Reshaping a minibinder against a Streptomyces DksA-type protein

We start with a 63-residue minibinder that lays two helices against a DksA C4-type domain-containing protein from Streptomyces.

The target: MPIARRLEKKRTLLEWLRYQAAVTEREIHELESQDAEEKRRREVARRERAWVVSAPRSTEGHPVLHRGNCGLRARYGAGELLDLAGVVGAVEEYPDLEMCEVCAPWGSLGIDKPADRPMRTAEAEFP

The starting binder: SNMTKEELRKLIATLRSHIPALQDNIEAEEAAGQPGSQWYALLRTVKSRKETMLAEAERELNA

This is the structural model for those sequences.
Amino acid sequence: MPIARRLEKKRTLLEWLRYQAAVTEREIHELESQDAEEKRRREVARRERAWVVSAPRSTEGHPVLHRGNCGLRARYGAGELLDLAGVVGAVEEYPDLEMCEVCAPWGSLGIDKPADRPMRTAEAEFP
Amino acid sequence: SNMTKEELRKLIATLRSHIPALQDNIEAEEAAGQPGSQWYALLRTVKSRKETMLAEAERELNA
Repeated sequence: MPIARRLEKKRTLLEWLRYQAAVTEREIHELESQDAEEKRRREVARRERAWVVSAPRSTEGHPVLHRGNCGLRARYGAGELLDLAGVVGAVEEYPDLEMCEVCAPWGSLGIDKPADRPMRTAEAEFP
Repeated sequence: SNMTKEELRKLIATLRSHIPALQDNIEAEEAAGQPGSQWYALLRTVKSRKETMLAEAERELNA
């Protein structure tokens, strides 16, 4: 078989292999994108089912419970994500624990909104 | 394993601070008509446990 014909057959095969590689590469990139999106959705869901406490910044402040995905949590730093047992522990540690009015963590706890407390000290001293 | 008298005094002071704060929250739930809620039940459970701890700590301090 002439060298020129053998060369043409190899070039044709190489073009086909490059085509197959391009198809495969596109499929890999699509699967990687889908996998990343699934992981992101799982992490978002995990944070939605979790909670975090912002510690008081002064002796006059109160600790506040947030949902794990609360936008305000960034202002208070990265607290440890808590499960339900961790929320119980937070109530034991911080008996004056308040709940964030913005993220409404009672919803993900499966409870009614805690009763509003009247101001009990300096701001509402007057009868 | 047992606490010193100084540790007991610190624990007692902490519990005496915590119990009124829990009671305030319990009363807020009662005033809002929510004494059947899971939150109310948790508050009462935590308060009761701290009251037991306080009684035990006071007993040990005075032994």

Every structure and outcome here is a computer prediction, and none has been checked at the bench. Residues numbered above 63 always belong to the target, and the rest to the binder.

The binder's first helix gathers H18, A21, L22 and N25 around the target's P95, and reaches the loop from P114 to R117 with N25 and E29. Its second helix sets Q38, W39 and L42 against a nonpolar patch made of V88, V91, M99 and I111, while V46, R49 and K50 meet E92. This is our first working design.

1. We change N to V at position 25 and E to I at position 29. N25 hydrogen-bonds to the target's R117 and P95 backbone, while E29 lies against P114 and A115 and bonds to the A115 backbone. Should these edits be adopted, the target is predicted to be held more weakly. No reliable pose emerges, perhaps because neither new side chain can make hydrogen bonds.

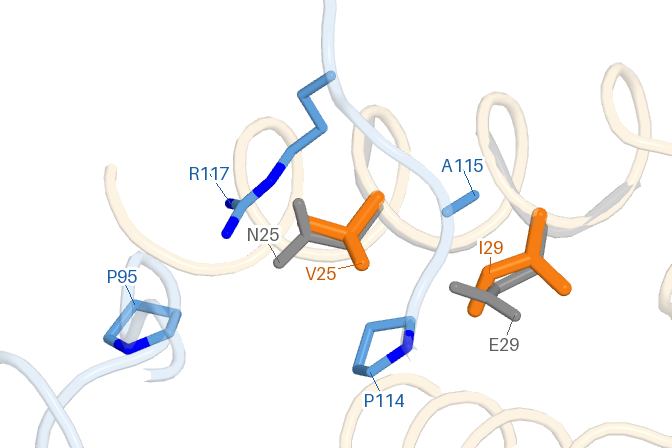
N to V at 25 and E to I at 29, overlaid on the earlier pose near P95, A115 and R117, with old side chains gray, new ones orange and target residues blue. Only one of the repeated predictions is pictured each time, with dashes for its possible hydrogen bonds; the text goes by what most predictions agree on, which may be fewer bonds.

2. Next is L to W at position 43, where the leucine only grazes the target's V91. The edit seems to diminish predicted affinity. The binder finds no convincing placement, so there may be too little room here for tryptophan.

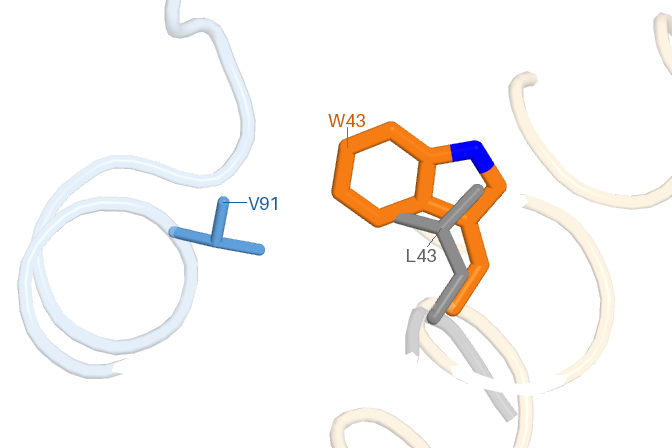
L to W at 43, beside the target's V91.

3. Now take A to M at position 21 and N to S at position 25. A21 rests on the target's P95, and N25 bonds to that residue's backbone and to R117. In this variant, the binder's modelled hold is far stronger, and it becomes the working design. M21 spans P95 and D96, while S25 lies against R117 and keeps that hydrogen bond. Longer reach at 21 and a compact polar group at 25 could both help; we cannot separate them.

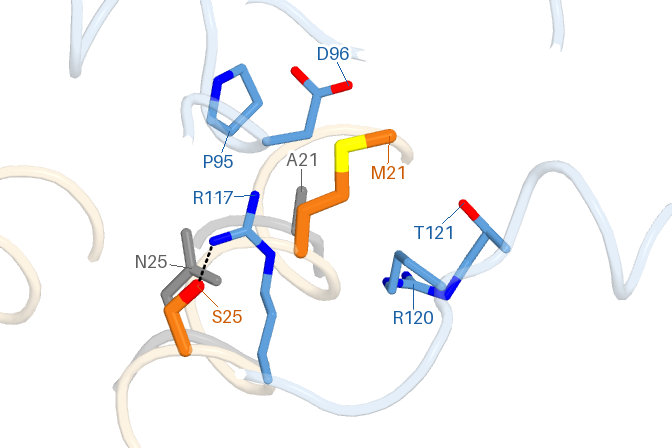
A to M at 21 and N to S at 25, with the target's P95, D96 and R117.

4. We try M to Q at position 21 and Q to F at position 34. M21 covers the target's P95 and D96, and Q34, in the binder's loop, hydrogen-bonds to the K113 backbone. With these edits, we expect a looser grip. Q21 reaches only P95, and F34 has no lasting contact. Either the reduced packing or the missing bond could be responsible.

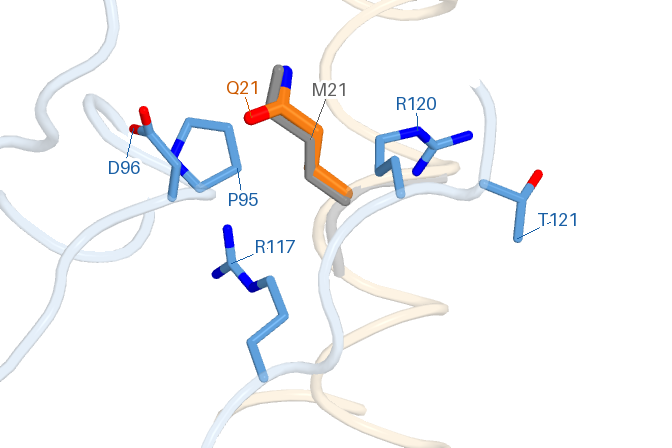
M to Q at 21, near the target's P95, D96 and R117.

5. Consider W to E at position 39. The tryptophan nestles among the target's V91, M99, I111 and P114. This edit seems to diminish predicted affinity sharply, leaving no dependable pose. Glutamate probably cannot fill the ring's space, and it brings charge into nonpolar surroundings.

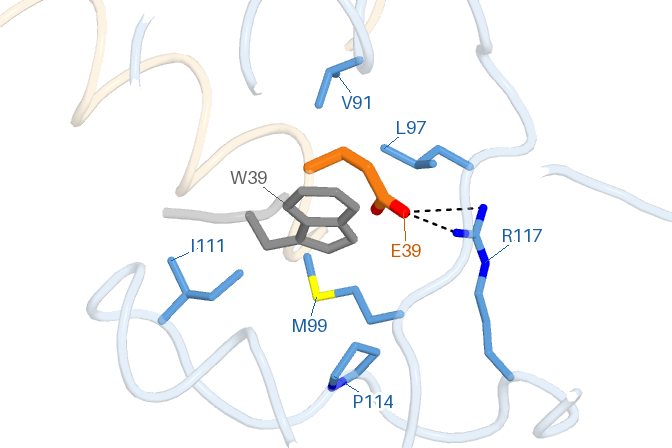
W to E at 39, among the target's V91, M99, I111 and P114.

6. We change R to L at position 49 and K to V at position 50. R49 forms a salt bridge with the target's E92, and K50 touches E92 and bonds to its backbone. Here the computed hold is far weaker, and the placement is uncertain. The likely reason is that E92 loses its positive partners, though we cannot say which matters more.

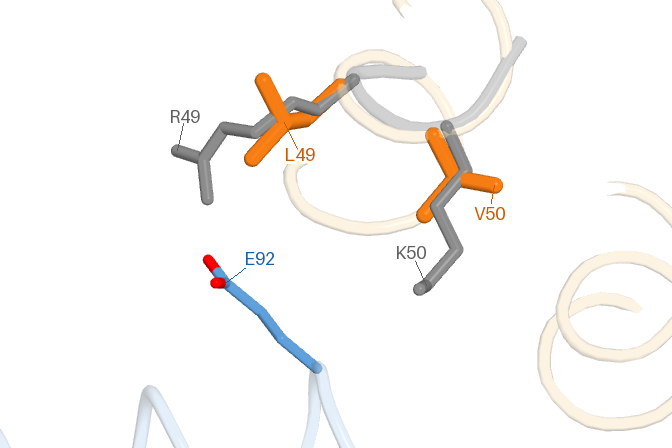
R to L at 49 and K to V at 50, overlaid on the earlier pose beside the target's E92.

7. This design has L to E at position 22 and L to I at position 42. L22 sits on the target's P95, and L42 on V88 and V91. If we adopt the pair, the target should be held more weakly, by prediction. E22 merely brushes V91 and P95, and I42 hardly reaches V91. Added charge and altered branching may each loosen the packing.

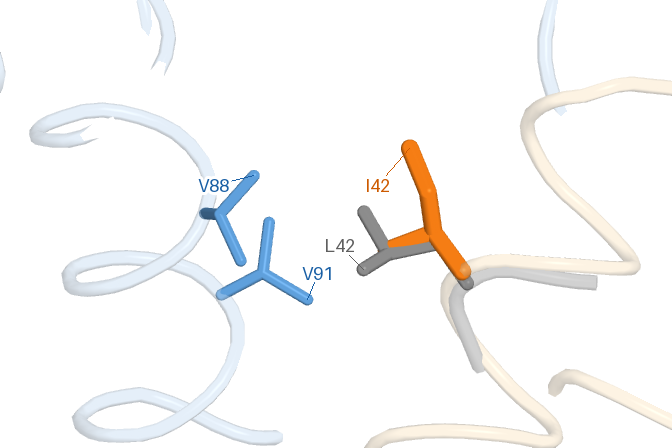
L to I at 42, with the target's V88 and V91.

8. Next come P to R at position 20 and E to Y at position 29. P20 skims the target's R120, and E29 touches A115 and bonds to its backbone. Together they seem to cut predicted affinity greatly. No trustworthy pose remains. Arginine might repel R120, or tyrosine might fit the target's loop poorly.

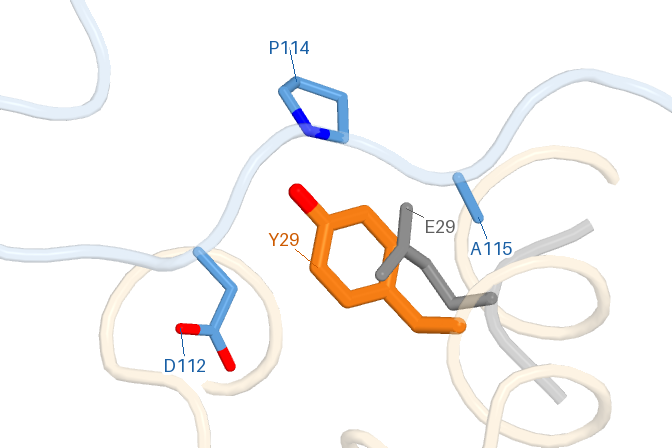
E to Y at 29, near the target's D112, P114 and A115.

9. We try E to L at position 29, which bonds to the target's A115 backbone, and L to A at position 42, which covers V88 and V91. In this variant, the modelled hold is weaker. The binder shifts: L29 meets I111, A42 keeps only V88, and W39 leaves P114. Q34 picks up I111 and D112, apparently too little to compensate.

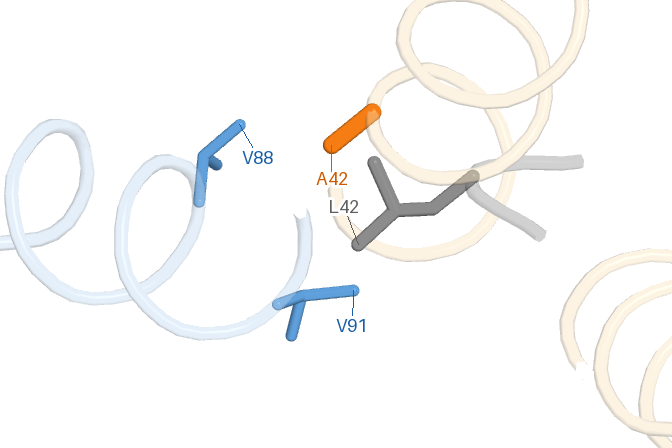
L to A at 42, with the target's V88 and V91.

10. Now we make S to H at position 17 and Q to I at position 38. S17 has no regular contact, and Q38 lightly touches the target's G110 and I111. Should we take these edits, we expect weaker binding. H17 stays unengaged and I38 settles on I111, but L42 loses V91. One contact may have come at the expense of a more useful one.

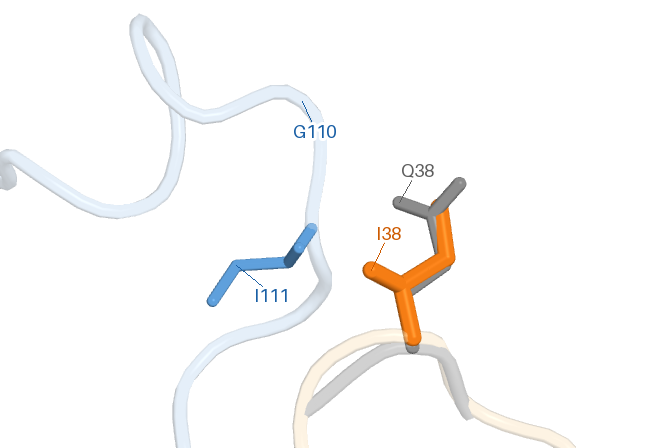
Q to I at 38, beside the target's G110 and I111.

11. Here is L to E at position 42, alone, replacing the leucine on the target's V88 and V91. It seems to lower predicted affinity greatly, and no credible pose is found. Burying a carboxylate against valines probably costs it water with nothing in return.

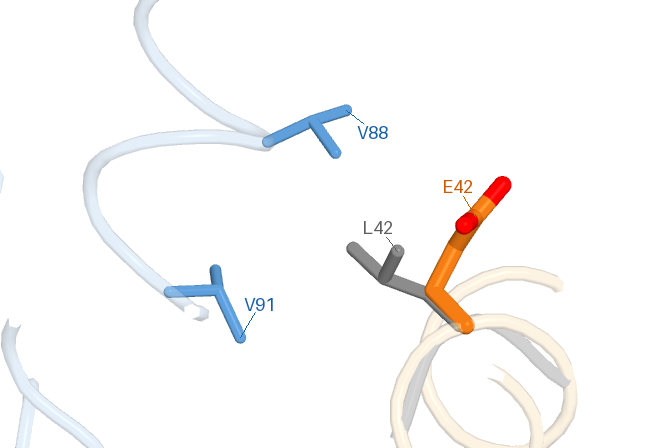
L to E at 42, overlaid on the earlier pose by the target's V88 and V91.

12. We pair L to I at position 22, on the target's P95, with L to F at position 42, on V88 and V91. The variant's computed hold is far weaker. I22 scarcely meets P95, while F42 still contacts both valines. Those contacts hardly explain so large a drop, though leucine's shape may matter at either site.

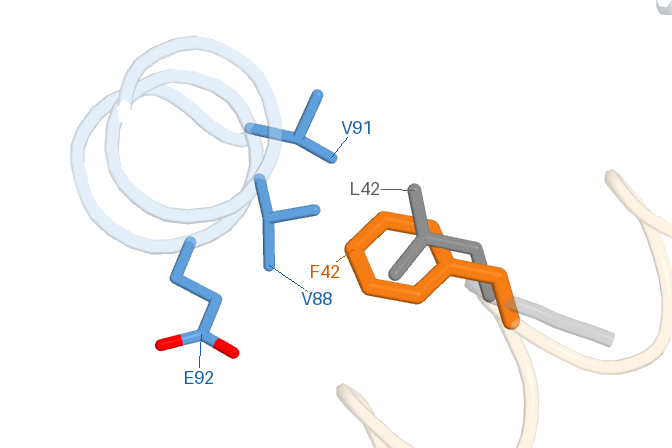
L to F at 42, with the target's V88, V91 and E92.

13. Next is D to V at position 24, where the aspartate lies against the target's R120 in a salt bridge. With this edit, the target is predicted to be held more tightly, so we carry it forward. V24 rests on P118, and the M21 backbone gains a hydrogen bond to R117. Nonpolar contact with the proline may be worth more than the salt bridge.

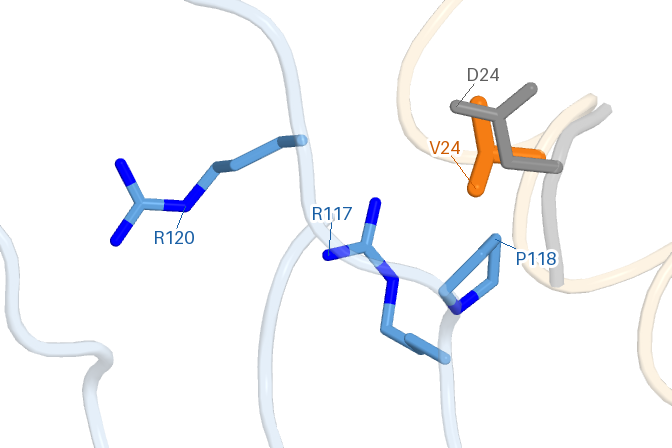
D to V at 24, with the target's R117, P118 and R120.

14. We try A to L at position 32, which just grazes the target's A115. This seems to leave predicted affinity about intact, and we keep the alanine. L32 does lean on A115, but the contact is presumably too peripheral to matter.

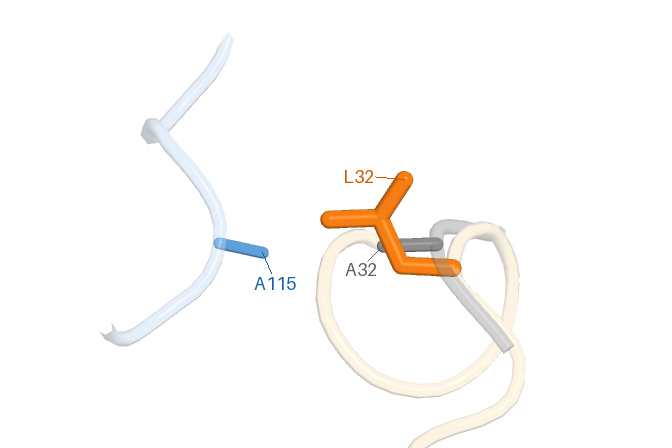
A to L at 32, beside the target's A115.

15. Now E to Y at position 29 comes alone. The glutamate touches the target's P114 and A115 and bonds to the A115 backbone. In this variant, the modelled hold is much weaker. Y29 keeps the packing without the bond, V24 leaves P118, and M21 loses its bond to R117. The ring probably disturbs how the helix meets this loop.

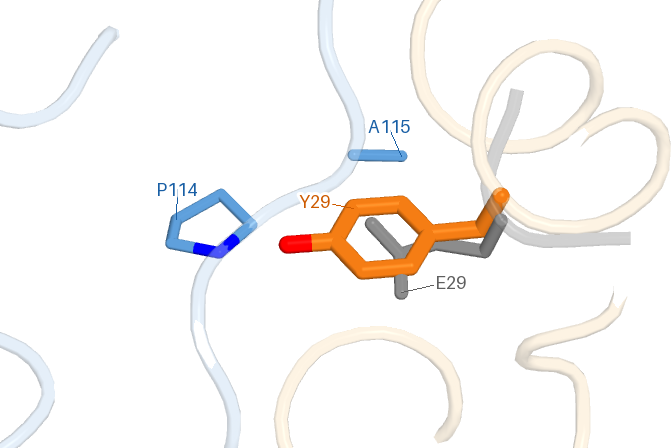
E to Y at 29, with the target's P114 and A115.

16. Consider M to I at position 21, which covers the target's P95 and D96 and bonds through its backbone to R117. Should it be adopted, we expect the target to be held about equally tightly, so methionine stays. I21 covers the same residues, which apparently suffices, although the R117 bond and the contact of V24 with P118 disappear.

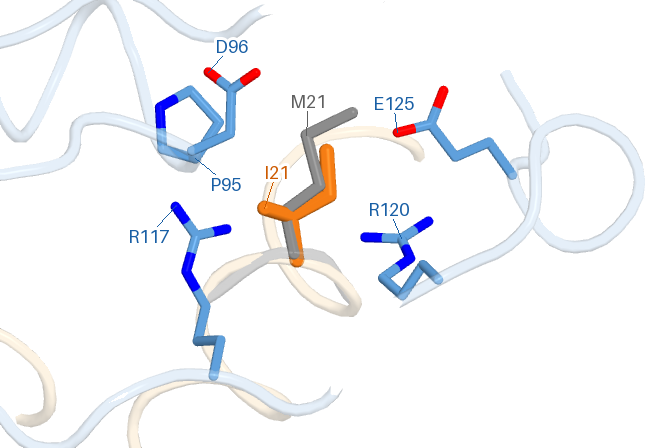
M to I at 21, near the target's P95, D96 and R117.

17. We make E to Q at position 29 and Q to P at position 38. E29 touches the target's P114 and A115, bonding to the latter's backbone, and Q38 lies on I111. The pair seems to enhance predicted affinity and joins the working design. Q29 keeps the A115 bond and packing, and P38 keeps I111. The contacts reveal little; shedding a charge or stiffening the start of the second helix might help.

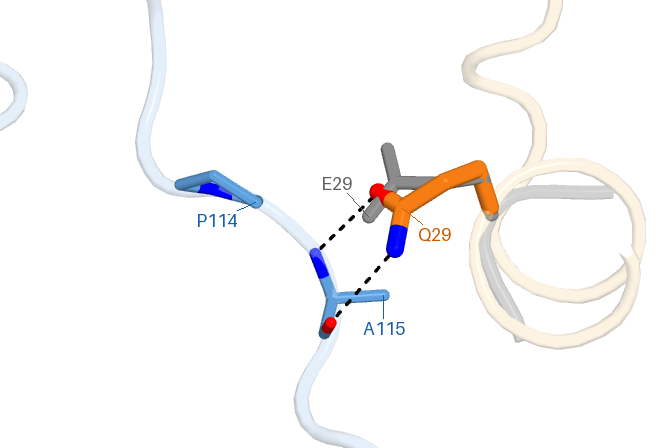
E to Q at 29, with the target's P114 and A115.

18. This design has V to A at position 24 and Q to R at position 34. V24 rests on the target's R117 and P118, and Q34 bonds to the K113 backbone. Its computed hold is far weaker. R34 keeps that bond, but A24 misses P118, and both M21 and S25 lose their bonds to R117. Reduced packing or extra positive charge near this basic loop could be the cause.

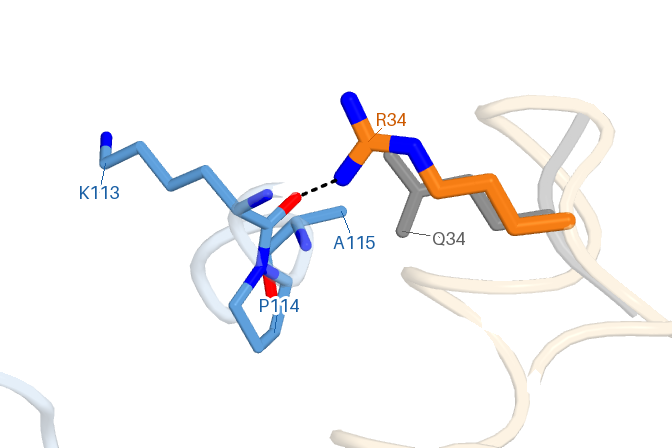
Q to R at 34, near the target's K113, P114 and A115.

19. We change S to A at position 48 and M to R at position 53, neither of which has a steady target contact. With these edits, the target is expected to be held about as tightly, and the working design stands. The new residues also stay clear of the target, which probably explains it.

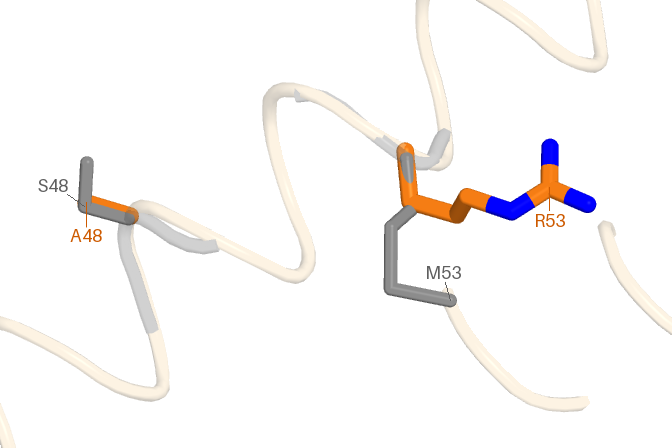
S to A at 48 and M to R at 53, with no target residue close enough to draw.

The best design overall is design 17, which carries M21, V24, S25, Q29 and P38. It has a confidently modelled interface and is predicted to bind far better than the start.

Its sequence: SNMTKEELRKLIATLRSHIPMLQVSIEAQEAAGQPGSPWYALLRTVKSRKETMLAEAERELNA

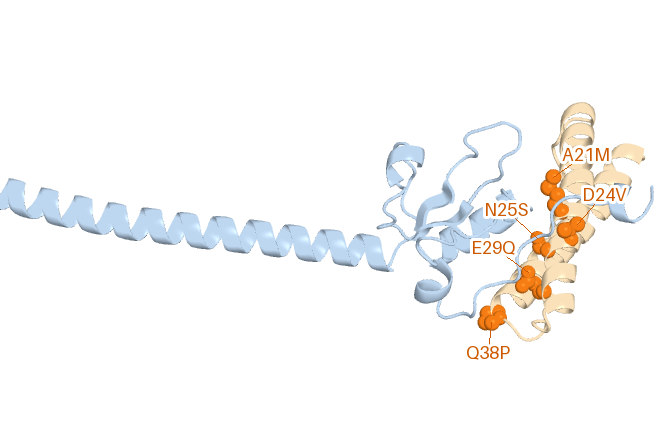
The final complex, with the target pale blue, the binder pale orange and the changed side chains as orange spheres.

So what does this target want? On the binder's second helix, the predictions favor tryptophan at 39 and leucine at 42 for the nonpolar patch around the target's V91, with positive side chains at 49 and 50 facing E92. On the first helix, they favor methionine or isoleucine at 21 and leucine at 22 over P95, and valine at 24 beside P118.

Along the target's loop from K113 to R117, they favor hydrogen-bonding partners: serine at 25, glutamine at 29 and glutamine at 34. Proline at 38 suits I111, although it, like the choices at 22, 25, 34, 49 and 50, is only judged alongside other edits.

The predictions argue against negative charge at 39 or 42, tyrosine at 29, tryptophan at 43, and stripping away the polar partners of E92 or the loop. Extra contact at the edge, as at 32, appears to buy little.